# A nanobody against a Sulfurovum plasmid stabilization protein

The starting design is a nanobody that meets its target, a plasmid stabilization protein from Sulfurovum (possibly just one domain of it), with its CDR loops and a stretch of framework. All structures and outcomes here are computer predictions, and none has been measured in an experiment.

Target sequence: MTIDKSSRYERDIKKLIKSHTLSREAIEATEQLFIKDPLSPSLRYHQIKCKKDKNRYSITVPNTQYRILITVIGSEAYFNTILNHKSYDRINKDC

Starting nanobody: QVQLVETGGGLVQPGGSLRLSCTASGFSISGSLSTWYRQAPGKQRELVAVIFRRTGSPNYTDSVRGRFTISRDNTKNMVYLQMNSLKPEDTAVYYCNVDWSESWGQGTQVTVSS

Residues are numbered sequentially along each chain, without an antibody numbering scheme. Binder framework residues 44 to 47 lie along the target loop from Cys50 to Asn55. CDR1 touches target Tyr78, CDR2 spans target Asp4, Glu10 and Glu76, and CDR3 reaches target Arg8 and Ile91. Every replacement is made in the binder, and each design is compared with its parent, the best design up to that point.

## The CDR3 acids and the CDR2 face

What happens when D99L and E102Y remove two acids from CDR3? Binder Asp99 hydrogen-bonds to target Ser7 and the Arg8 backbone, while Glu102 forms salt bridges with target Arg8 and Arg90 and rests on Ile91. The pair is predicted to destabilize the complex greatly. Tyr102 still rests on target Ile91, but Leu99 finds no lasting partner. This basic patch probably favors acids, though the two losses cannot be separated.

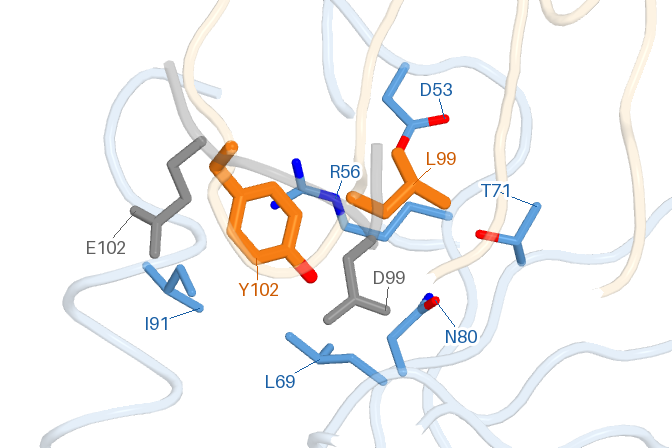
Close-up of D99L and E102Y near target Arg56, Asn80 and Ile91, with the parent superimposed on the new pose, old side chains in gray, new ones in orange and target residues in blue. Throughout, dashed lines are the polar contacts of just the one model drawn; the text follows the consensus of the predictions, so the two can differ.

How does V50K fare in CDR2, where binder Val50 only grazes target Ile73? It is predicted to destabilize the complex. Lys50 brushes target Ile73 and Tyr78, and binder Arg54 loses its backbone hydrogen bond to target Asp4. A long, charged side chain may fit poorly beside these largely nonpolar residues.

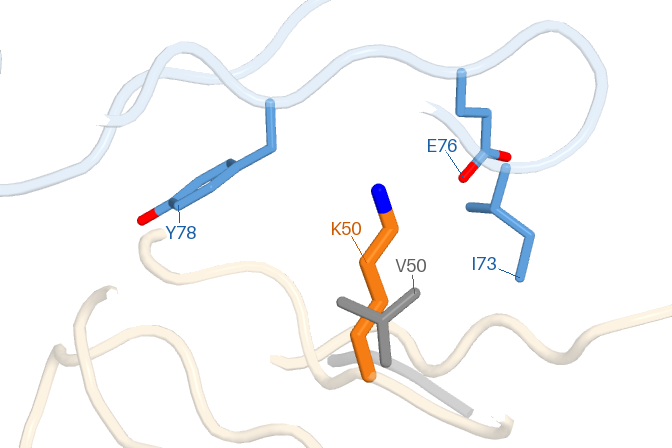
V50K beside target Ile73, Glu76 and Tyr78.

And N59L, at the CDR2 asparagine that hydrogen-bonds to target Glu76? A large destabilization is predicted. Leu59 lies against target Ile73 and Glu76, but its side chain cannot form hydrogen bonds. A polar amide is probably the better neighbor for that carboxylate.

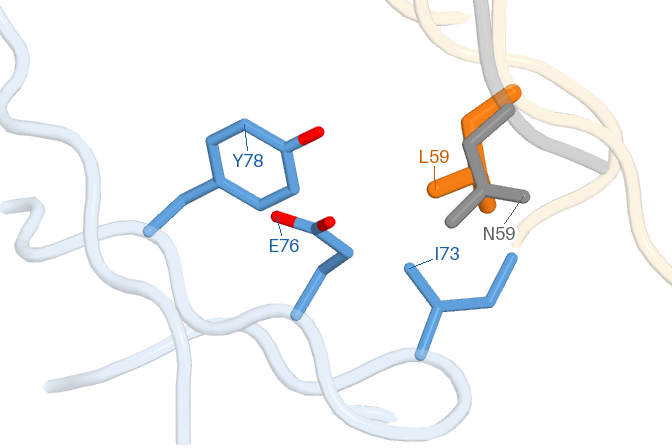
N59L with target Ile73, Glu76 and Tyr78.

## CDR1 and the strand bearing target Tyr78

What if L33D accompanies D99N? Binder Leu33 in CDR1 leans on target Tyr78, and Asp99 bonds to target Ser7 and Arg8. These replacements are predicted to destabilize the complex severely. The binder has no reliable placement, so new contacts cannot be read. Adding charge beside an aromatic ring and removing it beside an arginine could each contribute.

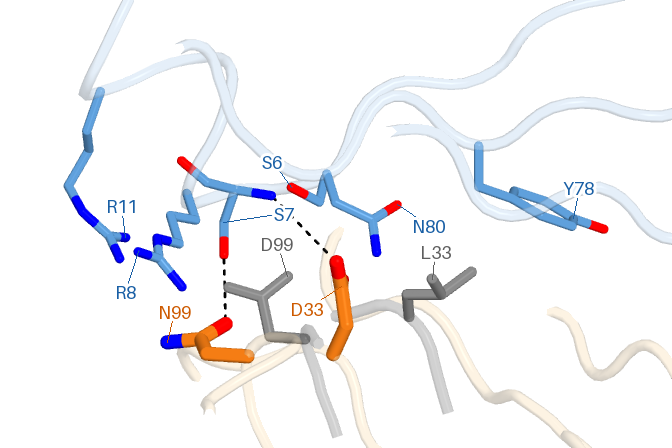
L33D and D99N with target Ser7, Arg8, Tyr78 and Asn80.

What does L33M do to that same contact with target Tyr78? It is predicted to stabilize the complex, and this design becomes the parent. Met33 keeps the packing and adds a hydrogen bond from its backbone to the tyrosine. Its flexible, unbranched side chain may let the loop settle more closely.

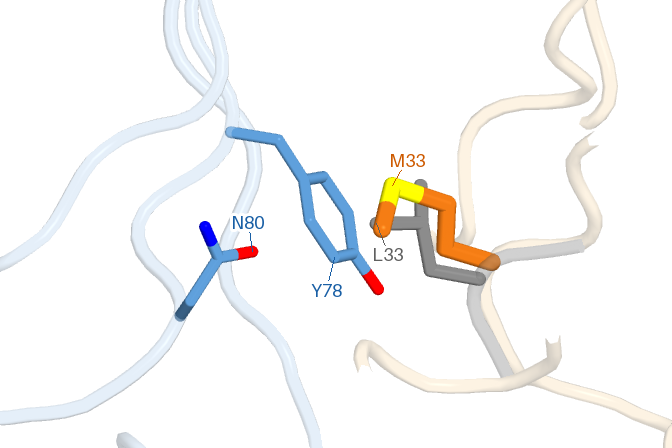
L33M next to target Tyr78 and Asn80.

Where do M33Y and V50G lead? Binder Met33 packs and bonds with target Tyr78, and Val50 now rests on target Ile73. Together they are predicted to stabilize the complex, and both carry forward. Tyr33 covers target Thr71 as well as Tyr78, while Gly50 has no persistent contact. Binder Phe52 gains target Ala77 and Trp100 bonds to target Asp53, although the Asp99–Ser7 and Glu102–Arg8 links from binder to target lapse. A broad ring and extra room may improve the fit to the sheet, but neither replacement can take sole credit.

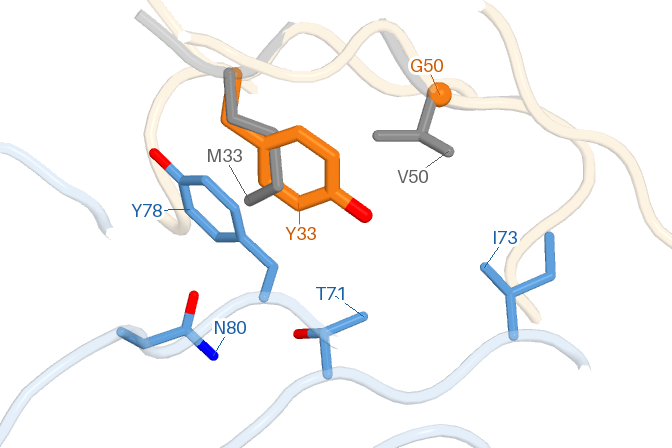
M33Y and V50G facing target Thr71, Ile73 and Tyr78.

How about Y33F with F52M? Binder Tyr33 covers target Thr71 and Tyr78, and Phe52 in CDR2 spans target Asp4, Glu76, Ala77 and Tyr78. Predicted stability is about unchanged, so the parent stays. Phe33 keeps the same partners, suggesting that the hydroxyl is dispensable. Met52 retains only target Glu76, but the lapsed links to target Ser7 and Arg8 return and may compensate.

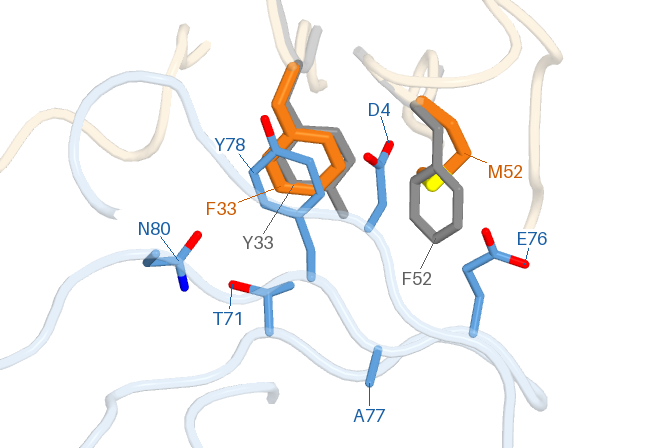
Y33F and F52M among target Asp4, Thr71, Glu76 and Tyr78.

## CDR2 along target Asp4 and Glu76

What follows from F52Y and R53G? Binder Phe52 lies across target Asp4 and residues 76 to 78. Its neighbor Arg53 bonds to target Asp4 and Lys5, touches Ser6, Ser7 and Tyr78, and pairs with Glu10. The design is predicted to destabilize the complex sharply. Tyr52 shifts to target Ile73 and Tyr78, Gly53 scarcely reaches Asp4, and binder Arg54 loses its hold on that aspartate. The added hydroxyl and a floppier backbone may together unseat the loop.

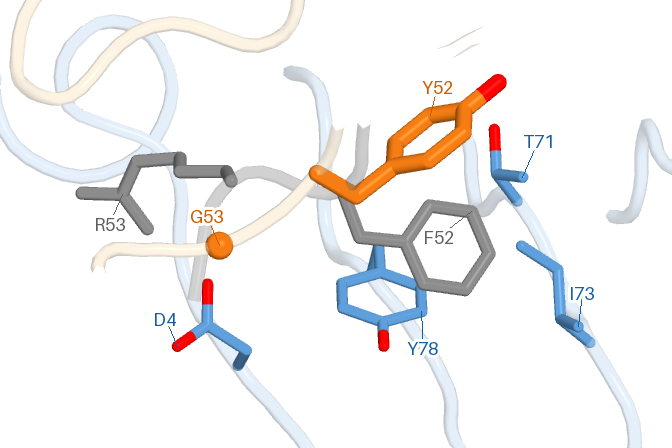
F52Y and R53G near target Asp4, Ile73 and Tyr78, with the parent overlaid on the new pose.

What comes of N59D with D99L? In this parent, binder Asn59 rests on target Ile73 and Glu76, and Asp99 hydrogen-bonds to target Tyr78. The prediction is a strongly destabilized complex, with no dependable pose. Asp59 might repel target Glu76, and Leu99 cannot supply the side-chain hydrogen bond, but either explanation is conjecture.

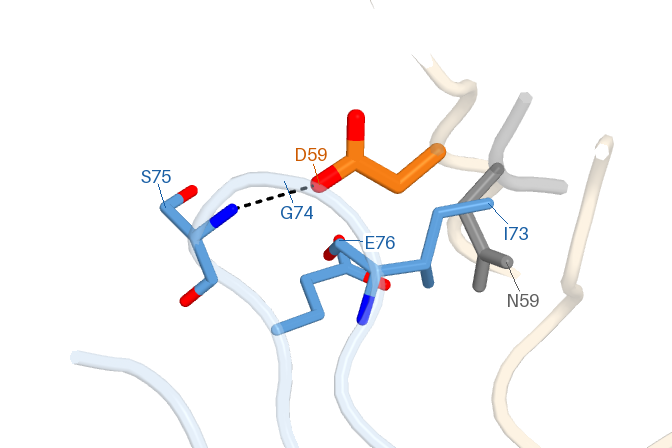
N59D beside target Ile73, Ser75 and Glu76.

What about R54F on its own? Binder Arg54 packs against target Asp4, bonds to it through the backbone and forms a salt bridge with Glu10. This replacement is predicted to destabilize the complex greatly. Phe54 hardly meets target Asp4, and packing by binder Tyr33, Phe52 and Arg53 thins out. An acidic patch probably suits a flexible cation much better than a nonpolar ring.

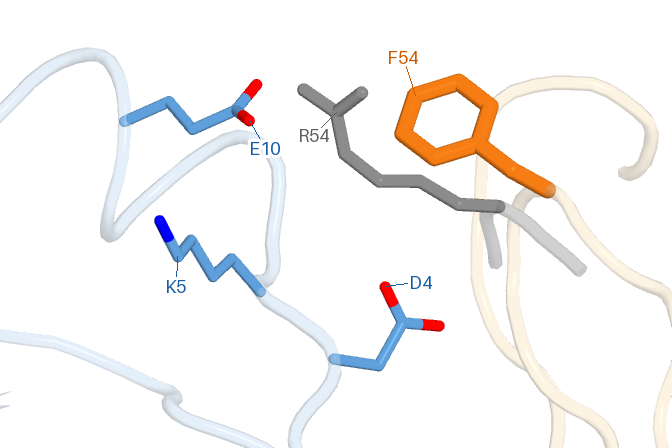
R54F with target Asp4, Lys5 and Glu10.

How do R54L and W100L behave together? Binder Arg54 engages target Asp4 and Glu10, while Trp100 in CDR3 bonds to target Asp53 and covers Arg56, Leu69, Asn80 and Ile91. Again a large destabilization is predicted, and the pose is too uncertain to interpret. Losing the arginine could suffice, given the phenylalanine result, so the cost of Leu100 is unknown.

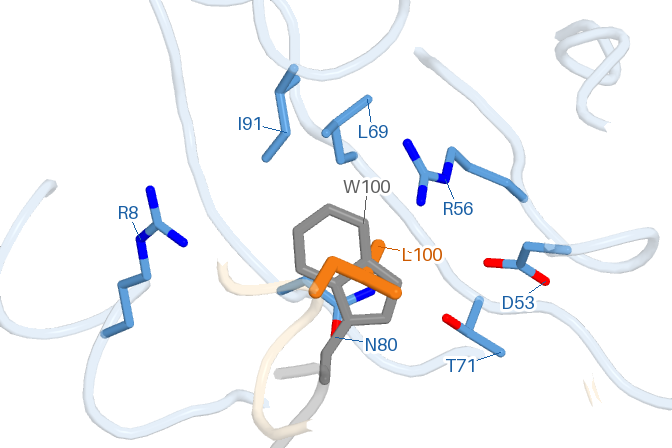
W100L amid target Asp53, Arg56, Leu69, Asn80 and Ile91.

What if F52Y is paired with T55S? Binder Phe52 spans target Asp4 and residues 76 to 78, whereas Thr55 just skims Asp4. The pair is predicted to destabilize the complex. Tyr52 gains a hydrogen bond to target Glu76 but leaves Ala77, and Ser55 makes no regular contact. Binder Tyr33, Arg53 and Arg54 all lose some packing, which may outweigh the new bond.

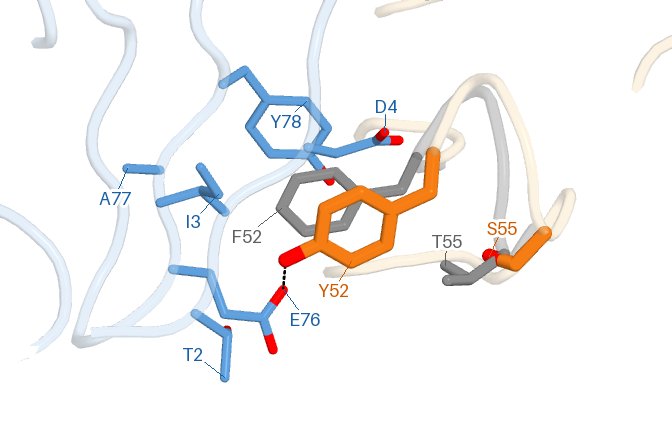
F52Y and T55S near target Asp4, Glu76, Ala77 and Tyr78.

How does N59L fare on this parent, alongside D99N? Binder Asn59 touches target Ile73 and Glu76, and Asp99 bonds to target Tyr78. The complex is predicted to be heavily destabilized. Leu59 extends to target Tyr78, but binder Phe52 loses target Asp4 and Glu76, and Asn99 only brushes the region around target Arg8. As before, leucine may be a poor neighbor for the glutamate, though the lost charge at 99 could also matter.

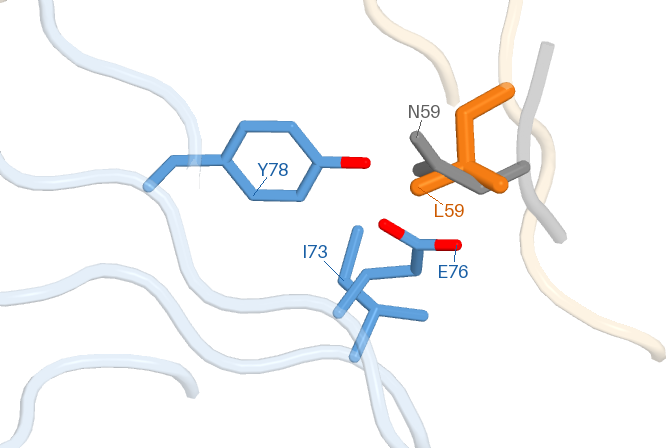
N59L against target Ile73, Glu76 and Tyr78.

## CDR3 and its flanking loops

What do T55I and W100M bring? Binder Thr55 is marginal to target Asp4, while Trp100 bonds to target Asp53 and fills the surface around Leu69 and Ile91. They are predicted to destabilize the complex drastically, leaving no trustworthy pose. Flexible methionine may hold CDR3 less firmly than a ring does, but Ile55 could share the blame.

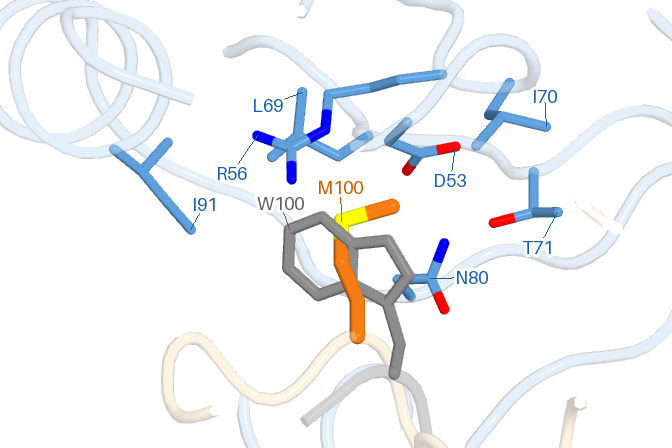
W100M with target Asp53, Arg56, Leu69 and Ile91.

What happens with Y33D and R53I? Binder Tyr33 covers target Thr71 and Tyr78, and Arg53 runs along target residues 4 to 7 and pairs with Glu10. Little change in stability is predicted, and the parent is retained. Asp33 moves to target Ser6, and Ile53 has no stable partner. New contacts may compensate: binder Arg54 with target Lys5, Thr55 with target Asp4, and Asn59 with target Tyr78. The contacts do not fully explain this tolerance.

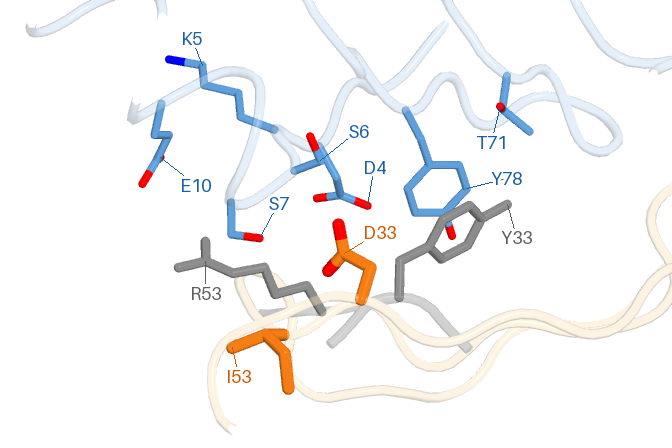
Y33D and R53I around target Asp4, Ser6, Glu10 and Tyr78.

And W100P with S101T? Binder Trp100 bonds to target Asp53 and covers Arg56, Leu69, Asn80 and Ile91, while Ser101 has no consistent contact. The pair is predicted to stabilize the complex and gives the new parent. Pro100 sits on target Asp53, and its backbone bonds to target Arg56. Thr101 hydrogen-bonds to target Arg8 and packs on Ile91, and binder Asp99 and Glu102 both form salt bridges with that arginine. Proline may fix the loop in a shape that presents these polar groups together.

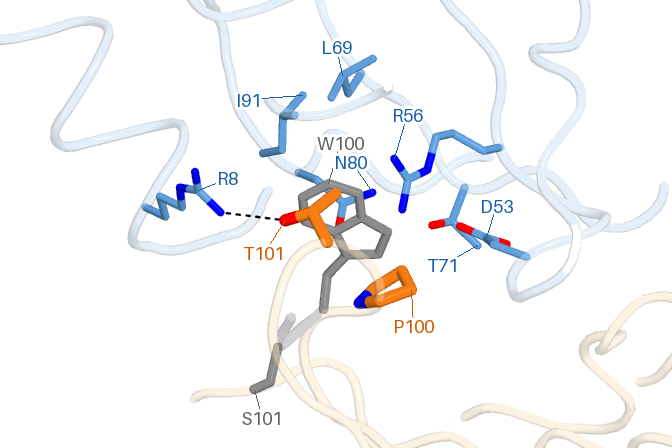
W100P and S101T near target Arg8, Asp53, Arg56 and Ile91.

What does T101S do, taking a methyl group from the binder residue that meets target Arg8 and Ile91? It is predicted to destabilize the complex greatly. Ser101 holds neither partner, binder Asp99 loses its salt bridge, and Pro100 loses its bond to target Arg56. With proline next door, threonine's methyl probably seats the side chain on target Ile91 and aims the hydroxyl at Arg8.

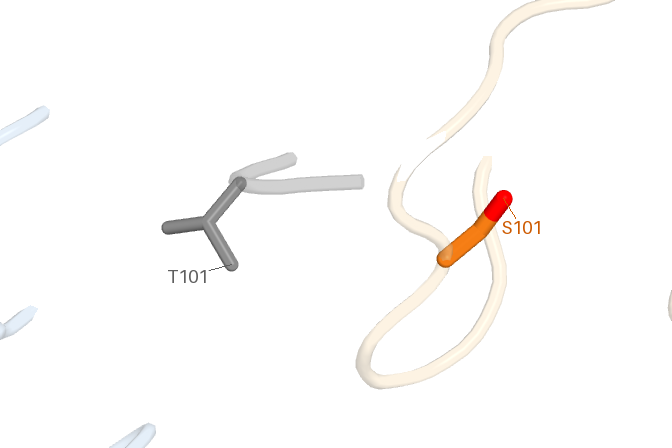
T101S, with the parent superimposed on the new pose and no target residues drawn.

How do G50V and R54S compare with the parent? Binder Gly50 has no steady partner, and Arg54 now engages only target Asp4. They are predicted to destabilize the complex. Val50 packs on target Ile73 and Tyr78, and Ser54 bonds to Asp4 through both backbone and side chain. However, binder Tyr33 leaves target Thr71 and Asn59 leaves target Ile73. Crowding by valine or the missing positive charge could be responsible.

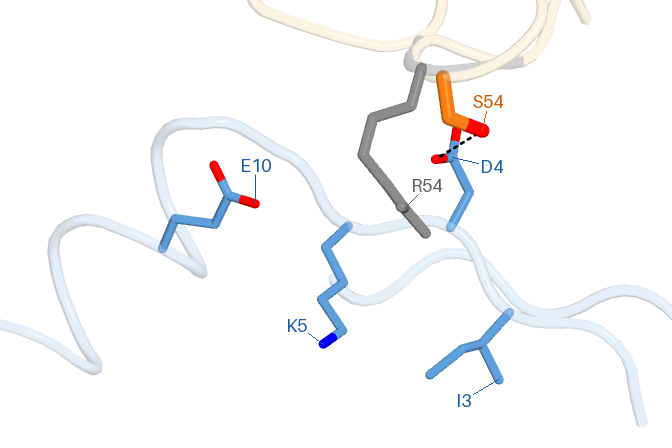
R54S beside target Asp4, Lys5 and Glu10.

What if S32A joins T101S? Binder Ser32 in CDR1 lightly touches target Tyr78, and Thr101 meets target Arg8 and Ile91. This design is predicted to destabilize the complex. Neither Ala32 nor Ser101 keeps a lasting contact, although binder Pro100 gains target Asn80. Losing threonine is the likely cause, but the contacts do not show why the penalty is smaller than for T101S alone.

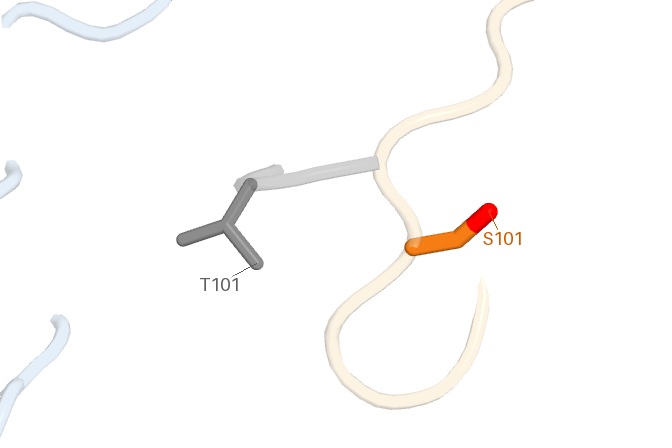
T101S with the parent laid over the new pose, shown without target residues.

## The whole interface

The best design carries L33Y, V50G, W100P and S101T, and is predicted to form a far more stable complex than the starting nanobody.

Final nanobody: QVQLVETGGGLVQPGGSLRLSCTASGFSISGSYSTWYRQAPGKQRELVAGIFRRTGSPNYTDSVRGRFTISRDNTKNMVYLQMNSLKPEDTAVYYCNVDPTESWGQGTQVTVSS

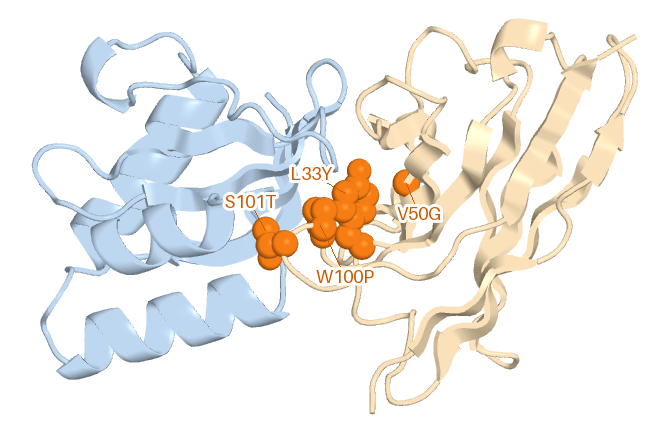
The final complex, with the target in pale blue, the binder in pale orange and side chains that differ from the start as orange spheres.

So what does this target want? Around target Arg8, the predictions favor binder Thr101 next to Pro100, flanked by acids at 99 and 102. Threonine has the most direct support, since the other three positions were changed only in combinations. Over target Thr71 and Tyr78, they favor an aromatic ring at binder position 33, with glycine at 50 and phenylalanine at 52. Near target Asp4 they favor binder Arg54, and beside target Glu76 a neutral, polar Asn59. Binder Arg53 makes extensive contacts, yet proves replaceable in one combination. Framework residues 44 to 47 hold the target's lysine-rich loop in both the starting and final models, but were never varied.

The predictions argue against lysine at binder position 50, nonpolar residues at 54, leucine at 59, and serine at 101 beside the proline. Designs with tyrosine at 52 or without the acid at 99 also fare poorly, though always with a second replacement present.